The target is an ADF-H domain-containing protein.

Target sequence: MNREVKVDTPEILEAYERVRSDKDETNWLLLSNASGKDKELTLTATGSGGLDELTSRFDEGQGQFGYVRVEYANDSESTRVKFVLVVWIGREVRGMRMRGVINETNEVKRVLSHFSFDIKTDDKAELKTADVVQKLRRAGGADYNGGRG

Starting minibinder sequence: PTLADYEQMHSDYRQAEYMTRRRYARAKAAANTPAGRAGHRLARRHLEEFLELYRRFLVELAAARERDRRERGQ

Predicted starting complex, target first:
């Protein structure tokens, strides 16, 4: 029997609300399992430097989750605010940990449920802000929303 | 977990399979030195381990789909 990963802790929920708030400068959060223990995903960082800053924090030895607020110009007089979930699977992550990341992803999406799309990657080049903004423009404002858990 | 959870996980497993196979292919292409050959062997073990976990998941998914069919009167 597989135990459920706990993502809905007070620390994570508070960070999620900060990233979602237009009144808080925090615009990303990072979840990691730095202890190495199964199913122990914790909040390990937050920041205000956007997707580029979040991307700089990903570690090749870890499976990690980033949730980031992305603001971009809709036209000359308006901006859009969208959210992206990044599932980072560092290049040194082994097969047993890969299953752990998949189990964690399901629960992370249930709790951090409001985002336009997720990006699963092991390549920081795929996370350039301009490219992610282009994907957001092509999505036409559609958001993934699995309900609030 | 619900059937919808299993179907989402299936999508995640397909993406993870693609990533893992890509890592294996890169390691195989770089197997031109003793260090490269060691990296290739490690990547092969990683791929084999992942595929076994995925196979076990597919058994679980099939069972979940069958339970859903029965609960819907099939």
């Amino acid at each position: 029997m597989n135990r459920e990963v706990k993502v809905d802790t007070p620390e994570i929920l508070e960070a999620y609300e900060r990233v979602r708030s237009d009144k808080d400068e925090t615009n990303w959060l990072l979840l990691s399992n730095a202890s190495g223990k199964d199913k122990e995903l914790t909040l390990t960082a937050t920041g205000s430097g956007g997707l580029d800053e979040l991307t700089s924090r990903f570690d090749e030895g870890q499976g990690q989750f980033g949730y980031v607020r992305v603001e971009y110009a809709n036209d000359s007089e308006s901006t859009r605010v969208k959210f992206v979930l990044v599932v980072w699977i560092g290049r040194e992550v082994r097969g047993m940990r890969m299953r752990g990341v998949i189990n964690e992803t399901n629960e992370v999406k249930r709790v951090l449920s409001h985002f336009s799309f997720d990006i699963k990657t092991d390549d920081k080049a795929e996370l350039k802000t301009a490219d992610v903004v282009q994907k957001l423009r092509r999505a036409g404002g559609a958001d993934y929303n699995g309900g609030r858990g | 977990p619900t059937l919808a959870d299993y179907e989402q996980m299936h999508s995640d497993y397909r993406q993870a399979e693609y990533m893992t196979r890509r890592r294996y292919a890169r390691a195989k292409a770089a197997a031109n030195t003793p260090a490269g050959r060691a990296g290739h062997r490690l990547a092969r073990r990683h791929l084999e381990e992942f595929l076994e976990l995925y196979r076990r998941f597919l058994v679980e998914l099939a069972a979940a789909r069958e339970r859903d069919r029965r609960e819907r009167g099939q």

All structures and binding outcomes here are computed predictions, and none has been measured in an assay.

Round 1 introduces A16->Y into binder helix 1, a roughly neutral change for predicted binding. Alanine touches target M98, whereas tyrosine reaches target V87, I89, I102 and K120 and hydrogen-bonds to T105. Binder D12 loses contact with target I102. The wider reach brings no clear benefit, and the starting design remains the baseline.

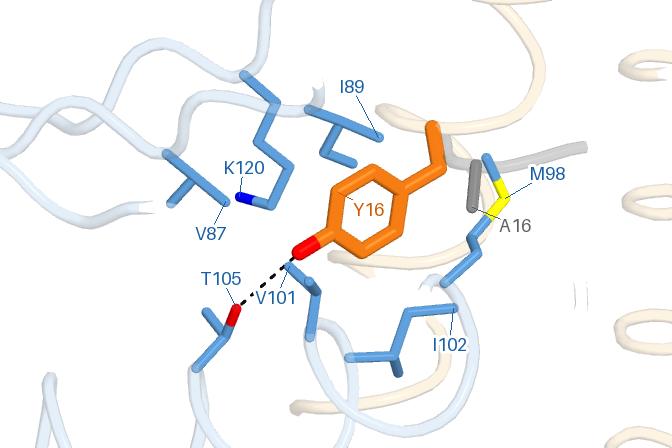
A16->Y near target I89, M98, I102 and T105, with the old side chain gray, the new one orange and target residues blue. Dashes in these pictures mark polar contacts in a single prediction; the description keeps to bonds found in a majority of the models.

In round 2, predicted binding after A16->V is better than that of the baseline. Valine keeps the contact with target M98 and adds I102, suggesting that a small branched side chain fits this hydrophobic surface well. V16 joins the baseline.

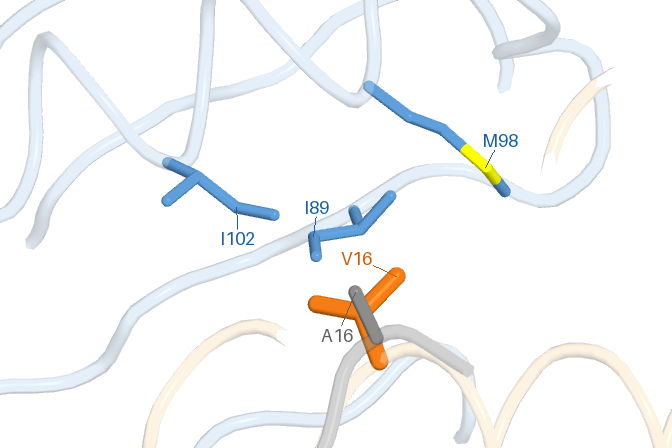
A16->V beside target I89, M98 and I102.

Should the binder carry M19->E, as in round 3, its affinity is expected to fall sharply. In helix 1, methionine lies against target I89, K120, T121 and D122. The variant cannot be placed reliably, but a carboxylate probably sits poorly between target I89, which is nonpolar, and the acidic D122. M19 stays.

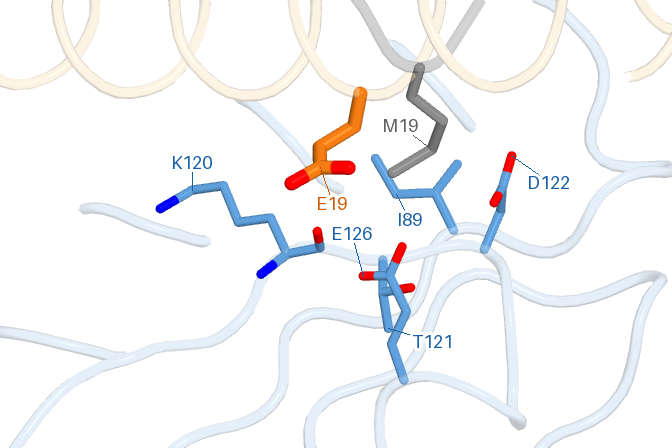
M19->E with target I89, K120, T121 and D122.

Introduced in round 4, R22->I + R23->K is a large setback for modelled binding. In helix 1, R22 forms salt bridges with target D122 and E126, while isoleucine finds no lasting partner. Lysine preserves the salt bridge from R23 to target D122, but not the hydrogen bonds to the backbone of target I89, G90 and V93. Either loss could matter, and both arginines stay.

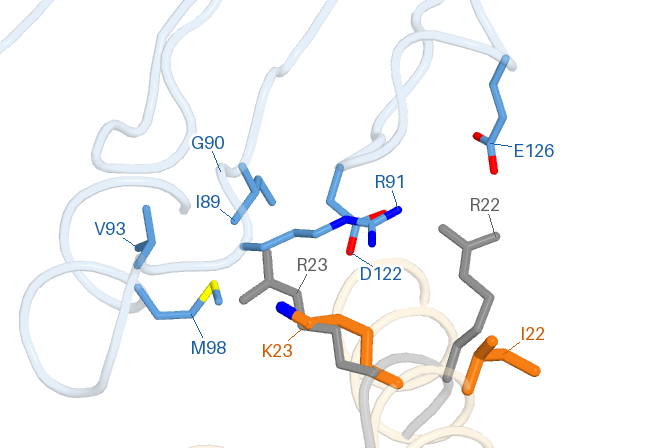
R22->I + R23->K near target I89, G90, V93, D122 and E126.

In round 5, predicted binding after R22->Q + R23->Y is far worse than that of the baseline. Glutamine makes no consistent contact, and tyrosine only rests against target R91. The salt bridges and backbone hydrogen bonds of the arginines disappear, which probably explains the decline. The pair is dropped.

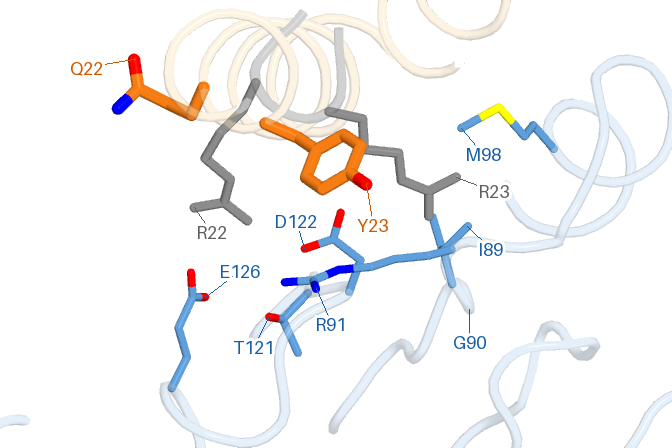
R22->Q + R23->Y near target G90, R91, D122 and E126.

Should the binder carry L53->E + E60->R, the helix 2 substitutions of round 6, its affinity is expected to rise substantially. Leucine lies against target G95, M96 and R99, whereas E53 only grazes M96. Binder E60 brushes target M1 and R99, and R60 has no stable partner.

The binder also shifts. Its D12 gives up a salt bridge with target K109 to meet R99 and hydrogen-bond to N103, while binder D5 and M9 lose target R110 and I102, respectively. The new side chains' contacts do not explain the gain, which may come from this repositioning. Both substitutions enter the baseline.

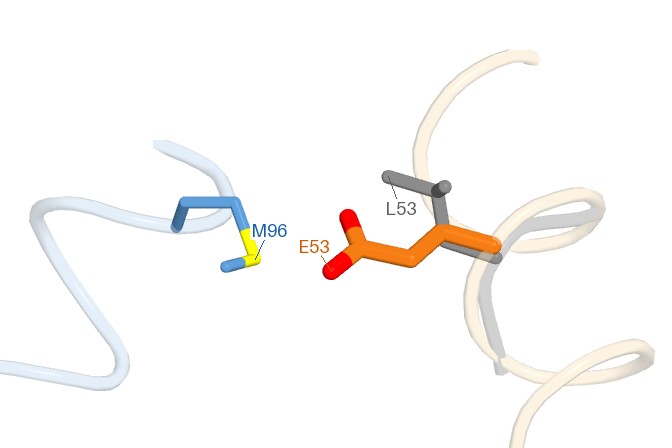
L53->E beside target M96, with the old binder laid onto the new pose.

Round 7 introduces Y13->D + Q15->H into helix 1, a setback for predicted binding. Aspartate stays against target R99 and adds a salt bridge. Histidine keeps the contact with target I102 but lacks glutamine's hydrogen bond to K120. Binder D12 also loses target R99, and binder R26 its salt bridge to target D122. These losses may outweigh the new charge pair, and the baseline stands.

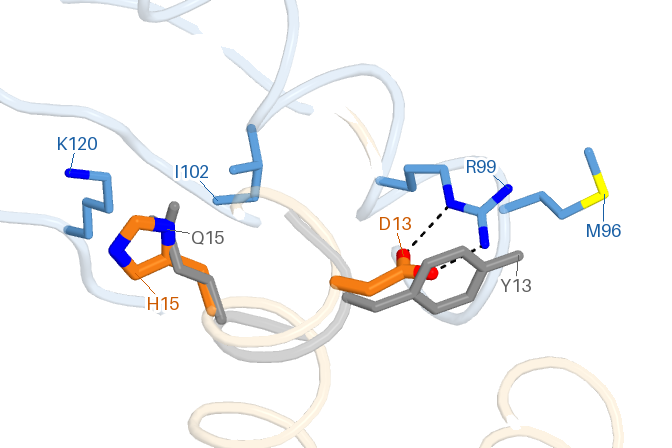
Y13->D + Q15->H near target M96, R99, I102 and K120.

In round 8, computed binding after R22->S + R23->F is far worse than that of the baseline. Serine holds no contact, and phenylalanine settles against target I89, M98, T121 and D122 as the binder moves. The ring's packing apparently cannot replace the polar bonds of the arginines, so neither substitution is kept.

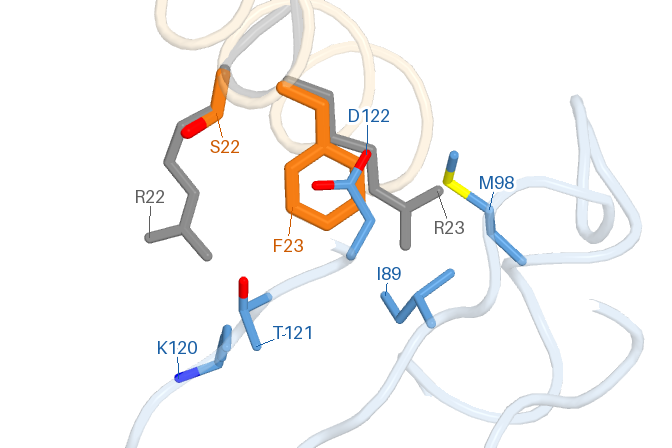
R22->S + R23->F near target I89, M98, T121 and D122, with the old binder laid onto the new pose.

Should helix 1 carry M9->L + R26->K, as in round 9, predicted affinity holds about steady. Either residue at position 9 only skims target R99. R26 pairs with target D122 but lies near the positive R91, while lysine pairs with target D123 and E126. This looks like an even trade, and the baseline is unchanged.

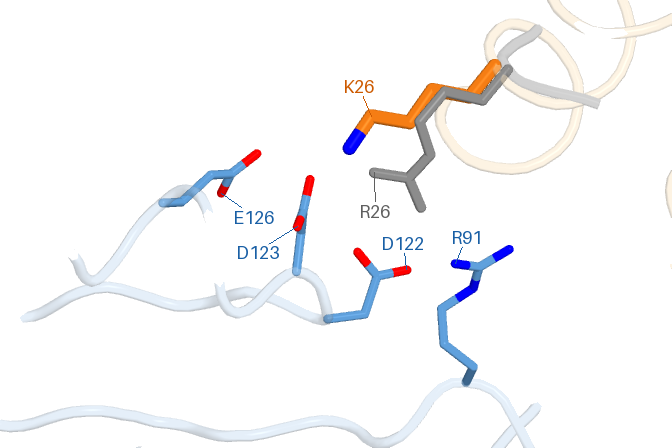
R26->K among target R91, D122, D123 and E126.

Introduced into helix 1 in round 10, D12->Q is about neutral for modelled binding. Glutamine retains the contacts with target R99, I102 and N103, including the N103 hydrogen bond, and adds a hydrogen bond to R99. A negative charge seems dispensable here, though D12 stays.

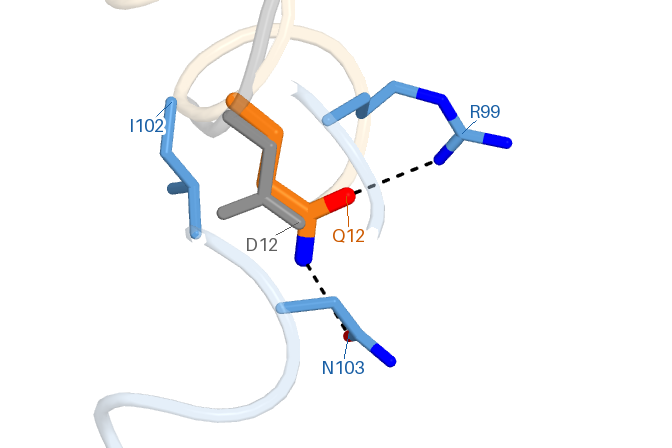
D12->Q beside target R99, I102 and N103.

In round 11, predicted binding after Y13->F is on par with that of the baseline. Both rings lean on target R99, suggesting that the hydroxyl contributes little. Y13 is retained.

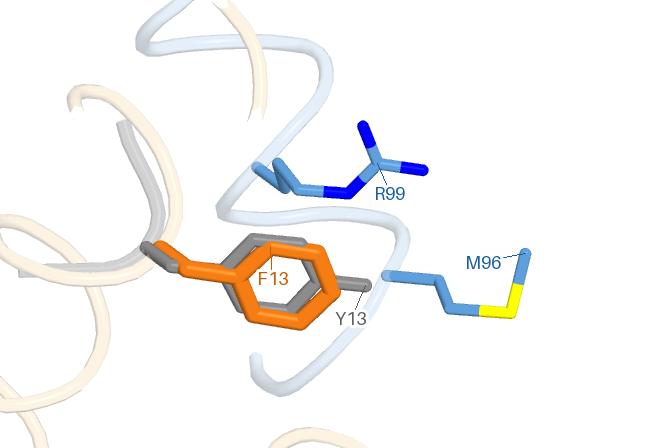
Y13->F beside target M96 and R99.

Should the binder carry D12->I, as in round 12, its affinity is expected to fall. Isoleucine still touches target R99, I102 and N103, but its side chain cannot hydrogen-bond to N103. Since glutamine is tolerated, lost polarity is a likelier cause than lost charge. The substitution is discarded.

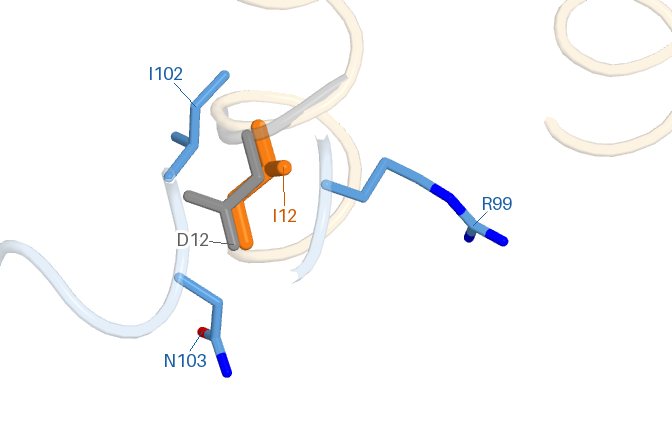
D12->I beside target R99, I102 and N103.

Round 13 introduces Y13->D + R23->Y, a large setback for predicted binding. Aspartate forms a salt bridge with target R99, but Y23 merely touches target R91, giving up the backbone hydrogen bonds and the D122 salt bridge. Leaving binder R22 intact does not rescue this pair, and the baseline stands.

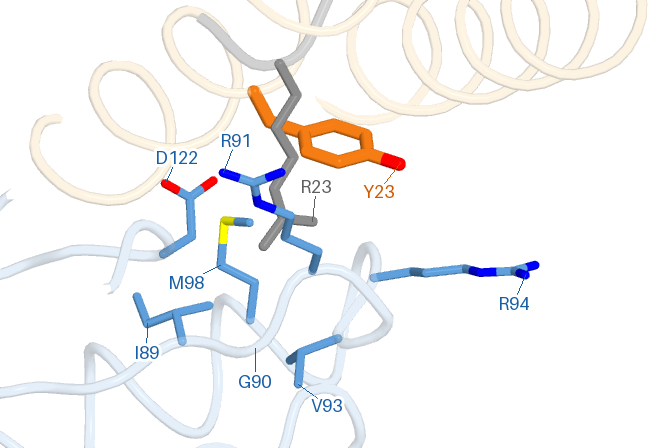
R23->Y near target I89, G90, R91, V93 and D122.

In round 14, computed binding after D12->Y is worse than that of the baseline. Tyrosine keeps aspartate's neighbors and its hydrogen bond to target N103, and adds another to N106. The contacts do not explain the decline. D12 stays.

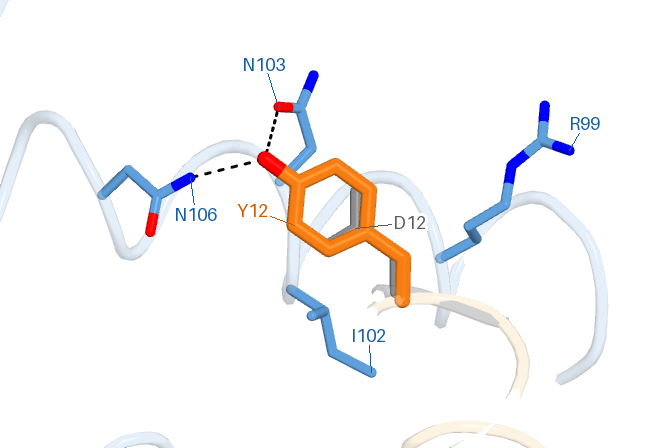
D12->Y beside target R99, I102, N103 and N106.

Should the binder carry R23->E + R26->F, as in round 15, its predicted affinity falls steeply. No dependable bound arrangement emerges. Both arginines form salt bridges with target D122, so removing them and placing an acid nearby plausibly turns attraction into repulsion. The pair is dropped.

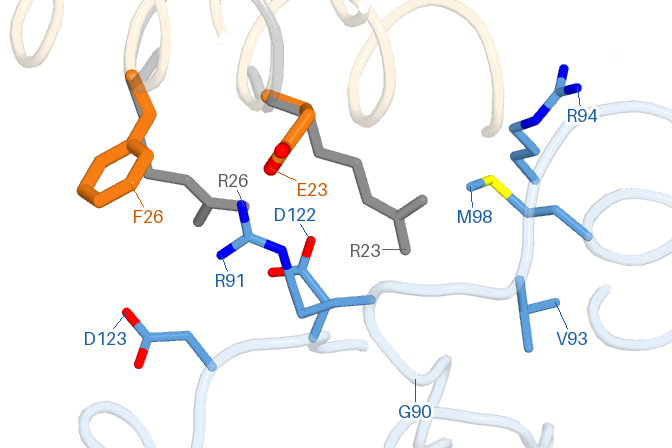
R23->E + R26->F near target R91, V93, D122 and D123, with the variant laid onto the earlier design's pose.

Introduced in round 16, Y13->W + V16->L is a major setback for modelled binding. Tryptophan keeps target R99 and adds I102, while leucine keeps target M98 and exchanges R99 for I89, I102 and K120. The binder shifts, and its D12 leaves target R99 and N103 for K109. The added bulk may force a less favorable seating, and neither substitution is kept.

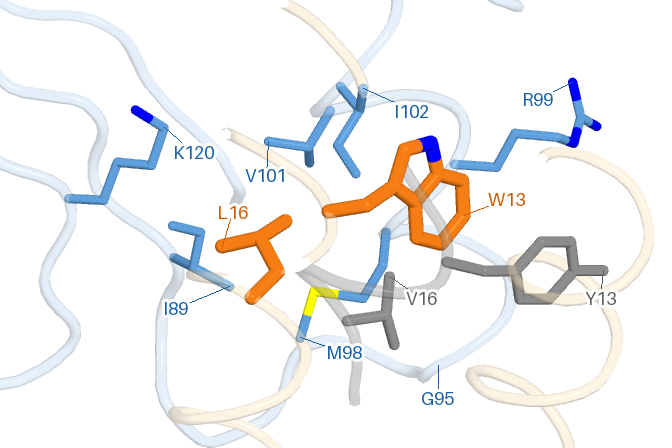
Y13->W + V16->L near target I89, M98, R99, I102 and K120.

In round 17, predicted binding after R26->E is far worse than that of the baseline. Glutamate turns the like-charge encounter with target R91 into a salt bridge, but forfeits the one with D122. The binder moves, and its D12 loses target R99 and N103. The acidic patch around target D122 probably matters more than R91 here, and R26 stays.

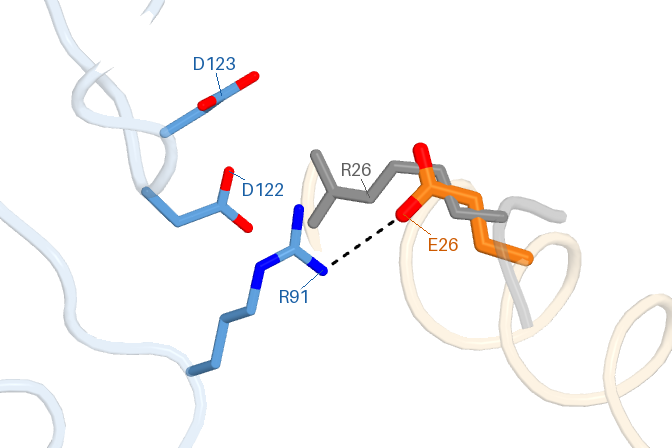
R26->E among target R91, D122 and D123.

Should the binder carry D12->E + M19->F, as in round 18, its affinity is expected to rise. The longer glutamate keeps the hydrogen bond to target N103 and gains a salt bridge with R99. Phenylalanine retains methionine's contacts with target M98, T121 and D122 and adds I89 and K120. Binder R23 loses its hydrogen bond to target I89, and binder R26 its bridge to target D122. Neither substitution is tested alone, so the gain belongs to the pair, and both are kept.

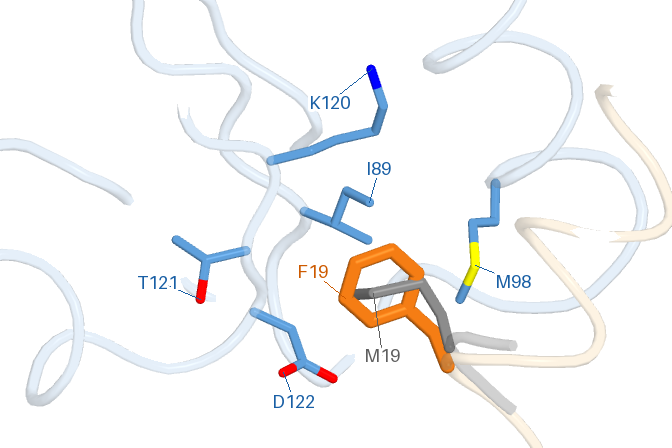
M19->F against target I89, M98, K120, T121 and D122.

The best design carries D12->E + A16->V + M19->F + L53->E + E60->R and is predicted to bind far better than the starting design.

Final sequence: PTLADYEQMHSEYRQVEYFTRRRYARAKAAANTPAGRAGHRLARRHLEEFLEEYRRFLVRLAAARERDRRERGQ

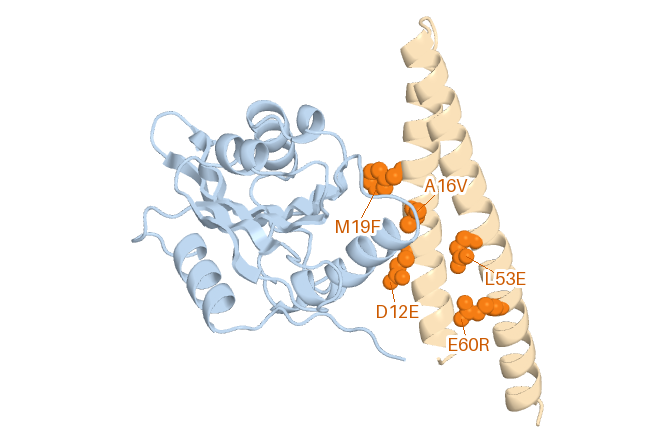
The final complex, with the target pale blue, the binder pale orange and side chains that differ from the start as orange spheres.

The predictions favor an interface carried mainly by binder helix 1. R23 hydrogen-bonds to the target loop backbone at G90, R91 and V93 and pairs with D122, while binder R22 bridges to target D122 and E126. Every variant lacking R23 fares far worse, although each includes a second substitution. Binder position 26 suits arginine or lysine, facing the same acidic patch.

Against target M98, the models favor a compact valine at binder position 16 and a hydrophobic side chain at 19. Position 12 suits aspartate, glutamine or glutamate reaching target N103, with E12 and F19 the best combination tried. Position 13 accepts tyrosine or phenylalanine against target R99. On helix 2, E53 and R60 are favored as a pair, and H46 and E49 engage target R94.

On the binder, the predictions argue against replacing R22 and R23, placing glutamate at 19 or 26, putting isoleucine or tyrosine at 12, and enlarging 13 and 16 together.